# An antibody Fv against a polyketide cyclase family protein

The starting design is an antibody Fv that sits across strands, loops and a helix of its target, a polyketide cyclase / dehydrase and lipid transport protein, mainly through its heavy chain.

Starting design: VH: DVQLQESGPSLVKPSQTLSLTCSVTGDDIRYLVPSWIRKFPGNRLEYMGYVYSRRKFNYNPSLKSRISITRDTSKNQYYLDLNSVTTEDTATYYCANYLLSYWGQGTLVTVSA VL: DIVLTQSPATLSVTPGNSVSLSCRASQSVSDNLHWYQQKSHESPRLLIKYASELESGIPSRFRGRGRGTRFRLSINSVETEDFGMYFCQQRYGYTLTFGGGTKLEIK

Target: MKDSRIDVVDETFVDAPPAVIRERVGDEAWAQQVWPHVRREVVRDRGVKGIRWAVTGQVSGEMEVWIEPWWDGAIVHHYLRGHRQPGAPRDVATRHTLRWKRAVHGLKDGLEGNSL

Here is the predicted structure of the unmutated complex.
């Protein structure tokens, strides 16, 4: 049972208004690309503060994006907490983290209009 | 797994500049916010400052004329420069992310003639 | 700057008993108050973030409470590995500040 515990935490600084970030992370096409390994059901829509989901699939549990205002941008928090399900990869947490980091760093780079 | 490690001199003479390096593995420092903390003899912690960008940074007011925090993304490193040190700057220096969830091991720097 | 005052400065406890540590801010920090543990010869370790959120990997015997200017860290049934320094830290003001610390030592 302990070997199935998933506890992913990330924080990423995004220099864009919280409302703009919320619109992007709430886009279904974007979310499906980031999290194809789980089915998401919105449990709580917090508006510009973010979204909480119940998740099933490779991981069963809770997932959240929390948008904390910081200066005129935000700290974007991401949580995935639950249990790896039968048939899921043993490294599902690492894969999830890498998918999230790729997606949120791409979001950051695009929204900041930065010169990569 | 993000790892931070400080390096630099362990002994610095008064009036010189203390220069430390923080080497980061396991993440790209373009997406981290570098900060520095020091611990004095007697276990007092002092937050020294952070730099997100040219416009979004903060240096502790007690240090702001003497401190500079910079980075080199090609080396995945960030740096602390503290000018005009005195014996009161003797401390263990830590690099960390802004949220202080990742810390280096710390490096003791003694300022002595 | 926002001053954080921790009390007591030293707390002696027999393993198995419970303790509570206090942190008071000179002005409101909302819930942007965090707790760290530092054992001898180690780096600080984040225990509690945003007043009450337990950091991943931290035992459930640690619990944080508070909002505004008054905060507490509780350790239920202290274990021998828990002895060391405990610091509160705030990120509400422009300059992040630490409390002076509480030393938790064996009675």
């Amino acid at each position: 049972m302990k070997d199935s515990r998933i506890d992913v935490v990330d924080e990423t600084f995004v220099d864009a208004p919280p409302a703009v970030i919320r619109e992007r992370v709430g886009d279904e096409a974007w979310a499906q690309q980031v999290w194809p390994h789980v089915r998401r059901e919105v449990v709580r829509d917090r508006g510009v503060k973010g979204i909480r989901w119940a998740v099933t699939g490779q991981v069963s549990g809770e997932m959240e994006v929390w948008i904390e205002p910081w200066w005129d941008g935000a700290i974007v928090h991401h949580y995935l907490r639950g249990h790896r399900q039968p048939g899921a990869p043993r490294d599902v947490a690492t894969r999830h983290t890498l998918r999230w980091k790729r997606a949120v760093h791409g979001l950051k780079d695009g929204l900041e209009g930065n010169s990569l | 797994d993000v790892q931070l490690q400080e390096s630099g001199p362990s002994l610095v003479k008064p009036s010189q500049t203390l220069s430390l390096t923080c080497s980061v593995t396991g993440d790209d420092i373009r997406y981290l916010v570098p900060s520095w903390i020091r611990k004095f003899p007697g276990n007092r912690l002092e937050y020294m400052g952070y730099v997100y960008s040219r416009r979004k940074f903060n240096y502790n007011p007690s240090l702001k004329s003497r401190i500079s925090i910079t980075r080199d993304t090609s080396k995945n490193q960030y740096y602390l420069d503290l000018n005009s040190v005195t014996t009161e700057d003797t401390a263990t220096y830590y690099c960390a992310n802004y949220l202080l969830s990742y810390w280096g091991q710390g490096t003791l720097v003694t300022v002595s003639a | 700057d926002i001053v954080l005052t921790q009390s007591p400065a030293t707390l002696s406890v027999t393993p198995g008993n419970s303790v509570s540590l206090s942190c008071r801010a000179s002005q409101s920090v909302s819930d942007n108050l965090h707790w760290y543990q530092q054992k001898s010869h180690e780096s600080p370790r984040l225990l509690i973030k945003y007043a009450s959120e337990l950091e991943s990997g931290i035992p459930s015997r640690f619990r944080g409470r508070g909002r505004g200017t008054r905060f507490r860290l509780s350790i239920n049934s202290v274990e021998t590995e828990d002895f060391g320094m405990y610091f509160c830290q705030q990120r509400y003001g422009y300059t992040l500040t630490f409390g002076g610390g509480t030393k938790l030592e064996i009675k």

All structures and outcomes here are a model's predictions, plausible but untested by experiment. Binder residues carry HC (heavy chain) or LC (light chain), and unmarked residues are the target's. Numbering is sequential along each chain.

HC Tyr50, Tyr52, Tyr98 and Leu99 gather around a hydrophobic patch formed by Phe13, Trp70 and Ile75. On the helix, HC Asp27 pairs with Lys101 and HC Tyr31 hydrogen-bonds to Asp109, while LC Tyr50 lies against Trp66 on the strands. Each step modifies the parent, the best design so far.

## CDR-H3 and the hydrophobic patch

Q: What do HC R30K in CDR-H1 and HC Y98R in CDR-H3 do?

A: The pair is predicted to be deleterious and is dropped. HC Arg98 still meets Trp70 and reaches Ile75, but lacks the tyrosine's Phe13 contact and hydrogen bond to Trp70. In the shifted pose, HC Leu99 also leaves Phe13. HC position 30 only grazes the helix with either side chain.

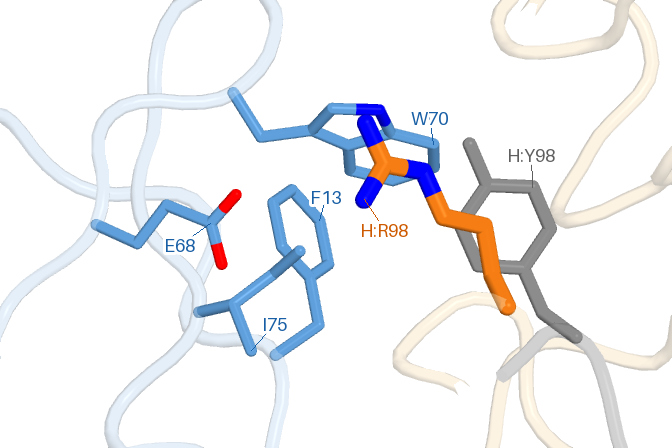
HC Y98R near target Phe13, Trp70 and Ile75, with the old side chain gray, the new orange and target residues blue. In every panel, a dashed line is a polar contact in that particular model; the text goes by what most predictions agree on, which may be fewer bonds.

Q: What follows from HC R55G, F57L and L99Y with LC R91E?

A: A large predicted loss, so the parent stays. The Fv binds in a different pose: HC Leu99 lay against Glu11, Phe13 and Ile75, whereas the tyrosine meets Pro18, Pro69 and the Gly73 backbone. The larger ring may not fit the original site, but any of the four swaps could contribute.

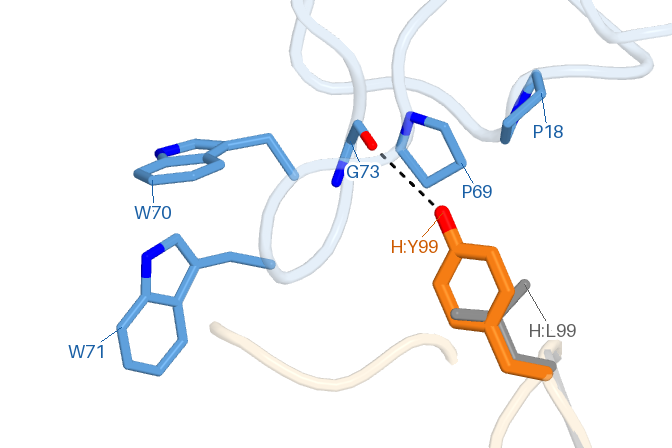
HC L99Y near target Pro18, Pro69 and Gly73, with the old binder laid onto the new pose.

Q: How does HC Y98R fare alongside LC Y94F in CDR-L3?

A: This variant is expected to be a much weaker binder and is discarded. The arginine merely brushes Glu11, Glu68 and Ile75, and HC Val33 and Leu99 slip off Phe13. Aromatic packing seems to be surrendered with no salt bridge in return. LC position 94 makes no lasting contact either way.

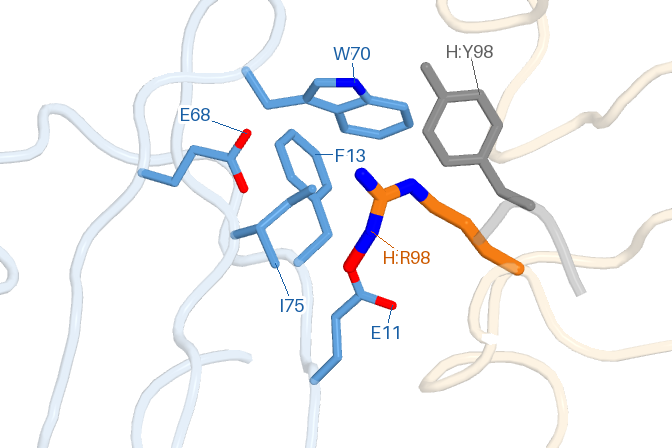
HC Y98R among target Glu11, Phe13, Glu68, Trp70 and Ile75.

Q: What about HC Y98F with LC E53Q in CDR-L2?

A: The step is predicted to be neutral, and the parent is retained. Phenylalanine loses the hydrogen bond to Trp70 but still rests against it, trading Phe13 for Ile75, which suggests the hydroxyl is dispensable. The LC swap gives up only a glancing contact with Tyr79.

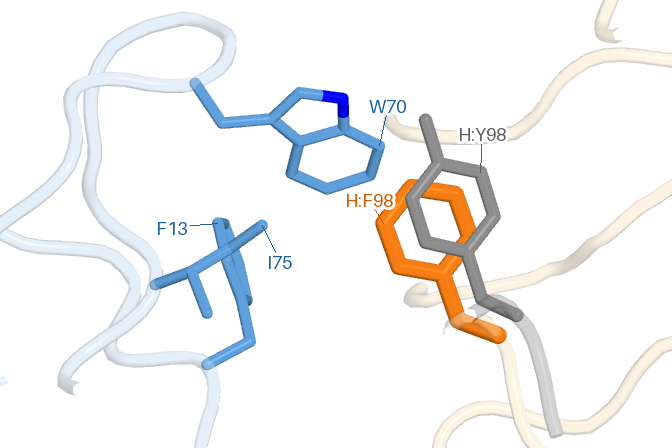
HC Y98F beside target Phe13, Trp70 and Ile75.

## The light-chain loops and the target's tryptophans

Q: What happens with LC S30G in CDR-L1 and LC G93N in CDR-L3?

A: The modelled interaction gets stronger, and this becomes the parent. Neither position holds a contact before or after, so direct interactions do not explain it. Adding one glycine and removing another may alter loop shape. As the pose shifts, HC Asn97 hydrogen-bonds to the Glu11 backbone and HC Asp1 to Thr94, while HC Val33 and Tyr98 leave Phe13.

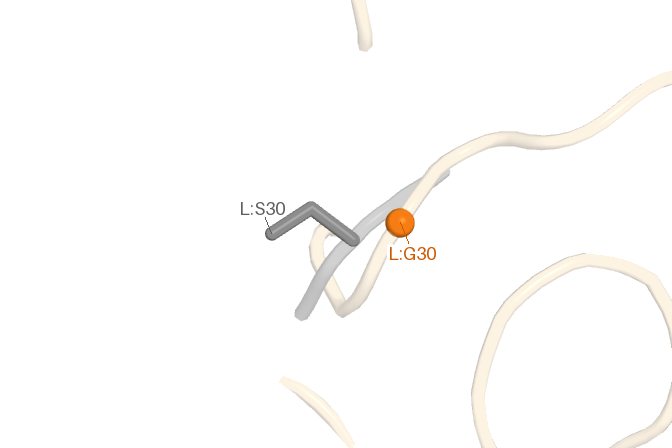
LC S30G, with the old binder laid onto the new pose and no target residue close enough to draw.

Q: How do HC R55W and F57M combine with LC Y50W and Y94I?

A: They are computed to be highly unfavorable and are dropped. In the parent, LC Tyr50 touches Trp66 and hydrogen-bonds to Glu68, and LC Tyr94 now rests on Trp70 and Trp71. Replacing both tyrosines may spoil that fit, but the variant cannot be placed reliably.

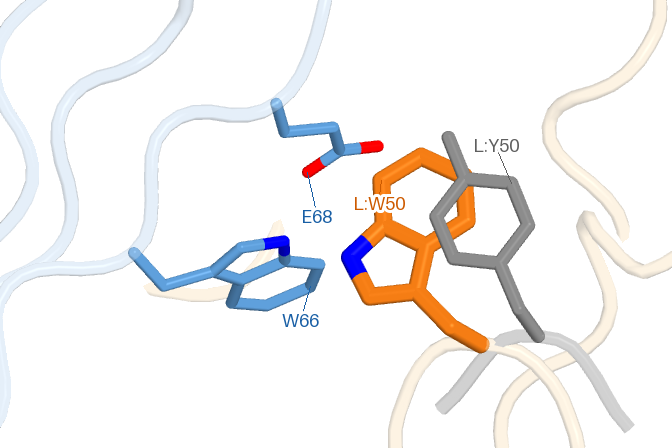
LC Y50W near target Trp66 and Glu68, with the variant laid onto the parent's pose.

Q: What comes of HC F57I, Y98R and L100N with LC Y94F?

A: A predicted gain, and all four swaps are carried forward. HC Arg98 keeps the packing against Trp70 and Ile75 while forming salt bridges with Glu11 and Glu68. HC Asn100 hydrogen-bonds through its backbone to Glu11, which the leucine hardly reached. LC Phe94 stays on both tryptophans, and HC Ile57 makes no steady contact.

HC Y98R with LC Y94F was a large predicted loss earlier, so its effect appears to depend on the surrounding swaps.

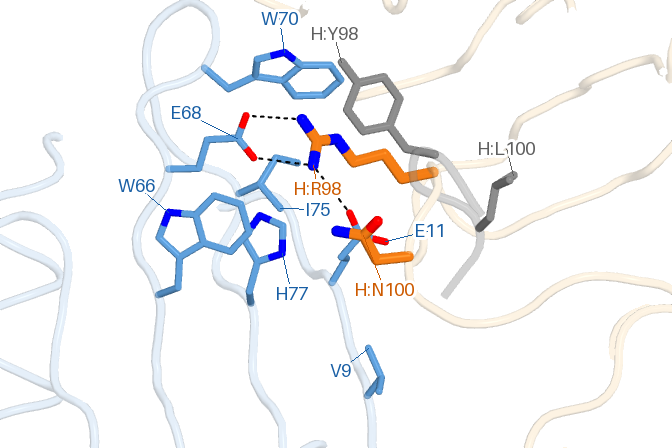
HC Y98R and L100N near target Glu11, Glu68, Trp70 and Ile75.

## Around Glu11 and Trp70

Q: What is the effect of HC Y50L in CDR-H2 with HC R98T?

A: It is computed to be neutral, so the parent stands. Leucine loses the hydrogen bond to Trp71, and threonine loses the arginine's packing and salt bridges. The shifted pose may compensate, since HC Ser53 gains a hydrogen bond to Asp15. Those salt bridges therefore seem replaceable.

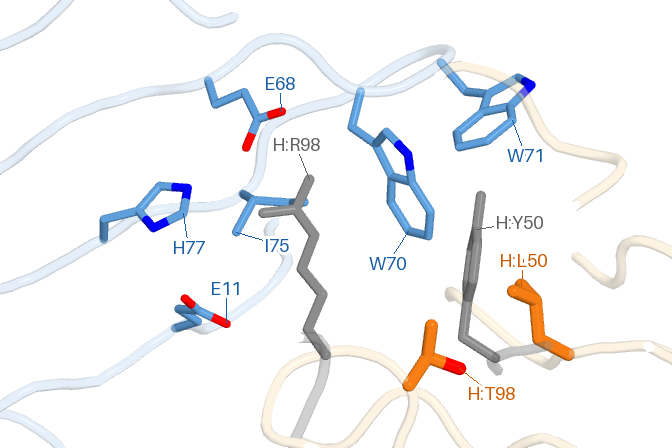
HC R98T and Y50L near target Glu11, Glu68, Trp70 and Trp71.

Q: And HC S101Y in CDR-H3 with LC F94K?

A: The modelled interaction gets weaker, and neither is kept. HC Ser101 tucked against Val9 and Asp10 and hydrogen-bonded to Glu11; tyrosine, perhaps too bulky there, only skims Glu11. LC Lys94 keeps Trp71 but loses Trp70.

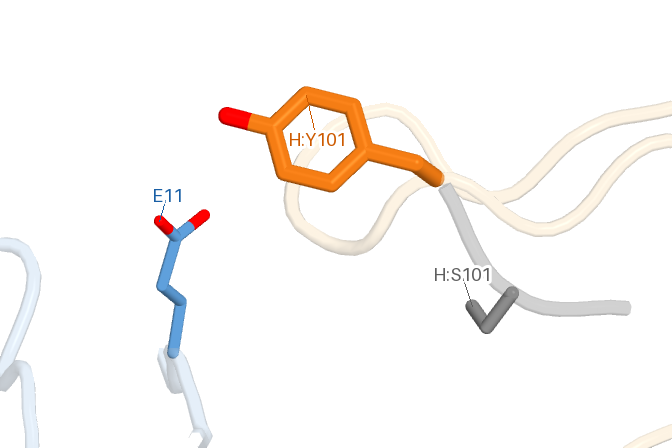
HC S101Y beside target Glu11, with the old binder laid onto the new pose.

## The helix and the strands

Q: What do HC D27Y and LC Y50F do together?

A: They are predicted to be strongly deleterious and are rejected. The first removes the charge that paired with Lys101, and the second takes the hydroxyl from the ring against Trp66. The lost salt bridge is a plausible cause, though the new pose is too uncertain to tell.

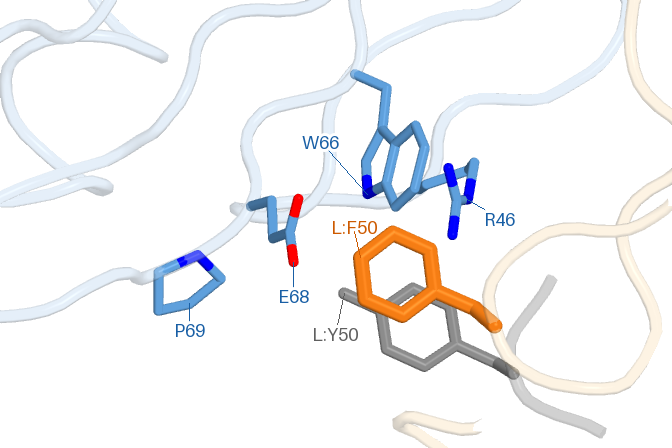
LC Y50F near target Trp66 and Glu68, with the variant laid onto the parent's pose.

Q: How does the design respond to HC N100Y and LC S56Y?

A: A much weaker binder is expected, so the parent remains. HC Asn100 lay against Glu11, and LC Ser56 hydrogen-bonded to Glu62 and, through its backbone, Arg81. Large rings may crowd these polar sites, but the model finds no dependable pose.

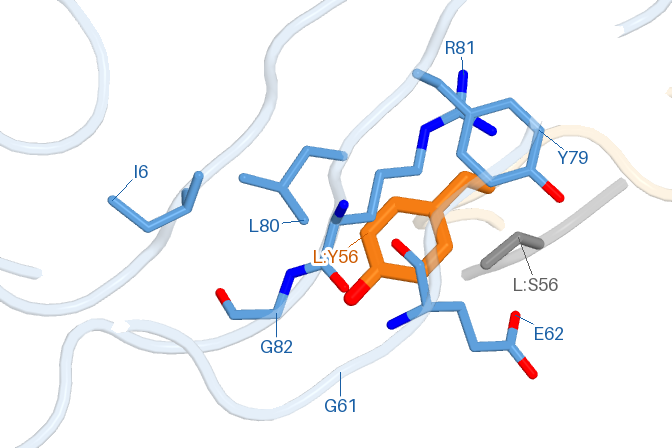
LC S56Y near target Glu62, Tyr79 and Arg81, with the variant laid onto the parent's pose.

Q: What if CDR-H3 takes HC R98I and N100L?

A: The result is a predicted loss and is set aside. Isoleucine cannot pair with the glutamates and makes no stable contact. Leucine touches Asp10 and Glu11 without the asparagine's backbone hydrogen bond, and HC Asn97 also loses its bond to Glu11. The loop's polar grip appears to loosen.

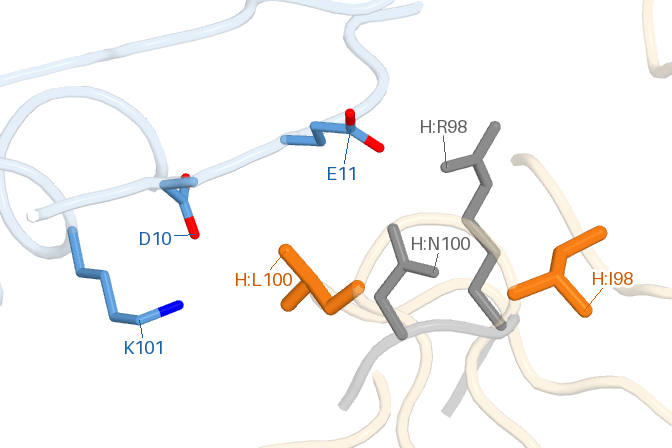
HC N100L and R98I near target Asp10, Glu11 and Lys101, with the old binder laid onto the new pose.

Q: What if HC R98I comes with HC L99F?

A: This is computed to be unfavorable, leaving the parent in place. Both side chains meet Trp70 and Ile75, and the phenylalanine also reaches Glu68 and His77. That packing apparently fails to repay the lost salt bridges and the hydrogen bonds from HC Asn97 and Leu99 to Glu11.

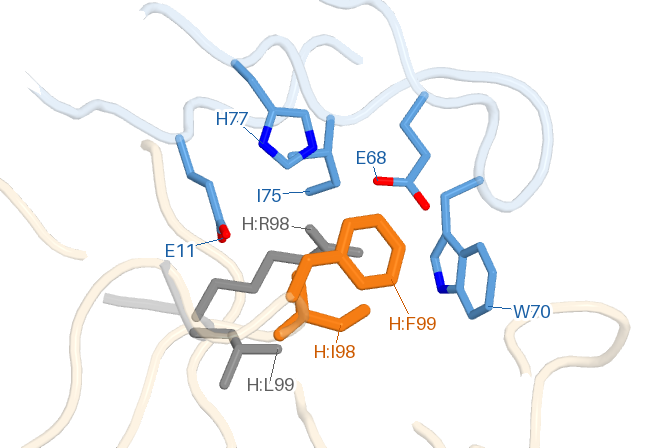
HC R98I and L99F among target Glu11, Glu68, Trp70, Ile75 and His77.

Q: What results from HC Y31I, Y50R and Y102K with LC F94L?

A: A large predicted loss, and none is kept. The step removes rings from the helix (HC Tyr31), from Trp70 and Trp71 (HC Tyr50, LC Phe94), and from Val9, Asp10 and Lys101 (HC Tyr102). Their packing and hydrogen bonds probably matter collectively, but no trustworthy pose shows what replaces them.

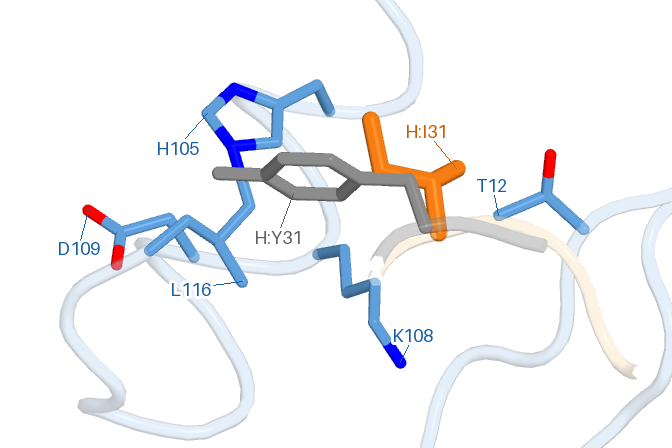
HC Y31I near target His105, Lys108 and Asp109.

Q: How do HC S53W and LC S56D fare?

A: The modelled interaction gets far weaker, and both are dropped. Aspartate puts a negative charge where serine bonded to Glu62, and tryptophan adds bulk where serine grazed Phe13. Repulsion or crowding could be responsible, though the variant's placement is uncertain.

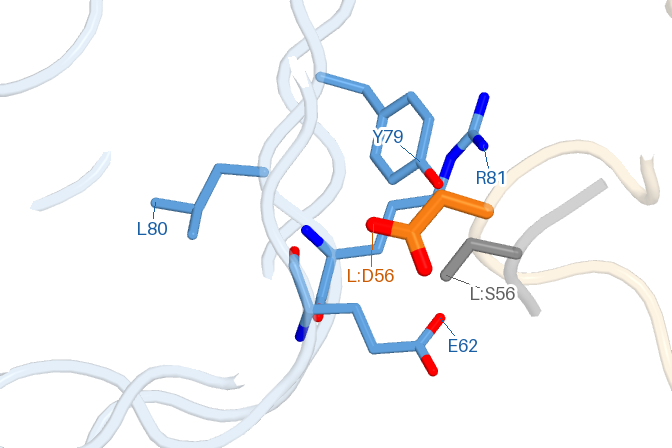
LC S56D near target Glu62, Tyr79 and Arg81, with the variant laid onto the parent's pose.

## The whole interface

The best design combines LC S30G, G93N and Y94F with HC F57I, Y98R and L100N, and is expected to be a much stronger binder than the start.

Final design: VH: DVQLQESGPSLVKPSQTLSLTCSVTGDDIRYLVPSWIRKFPGNRLEYMGYVYSRRKINYNPSLKSRISITRDTSKNQYYLDLNSVTTEDTATYYCANRLNSYWGQGTLVTVSA VL: DIVLTQSPATLSVTPGNSVSLSCRASQSVGDNLHWYQQKSHESPRLLIKYASELESGIPSRFRGRGRGTRFRLSINSVETEDFGMYFCQQRYNFTLTFGGGTKLEIK

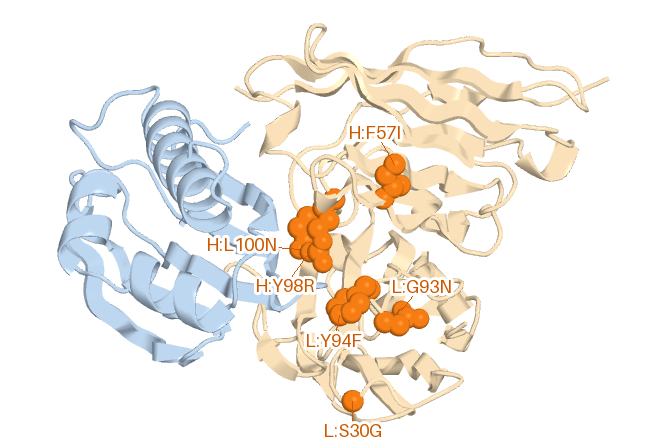
The final complex, with the target pale blue, the binder pale orange and side chains that differ from the start as orange spheres.

The predictions favor a CDR-H3 that hydrogen-bonds along the target strand from Val9 to Glu11, with compact polar residues at HC 100 and 101. Arginine at HC 98 suits the acidic edge of the hydrophobic patch in this setting, but appears neither essential nor sufficient.

Around that core, they favor rings at LC 94 against Trp70 and Trp71, at LC 50 against Trp66 and at HC 31 against the helix, plus an acid at HC 27 facing Lys101 and a small, neutral hydrogen-bonding residue at LC 56. They disfavor bulky rings at HC 99 to 101, bulk or negative charge at LC 56, and removing several interface aromatics at once. Because every step combined swaps, each single-position preference remains an inference.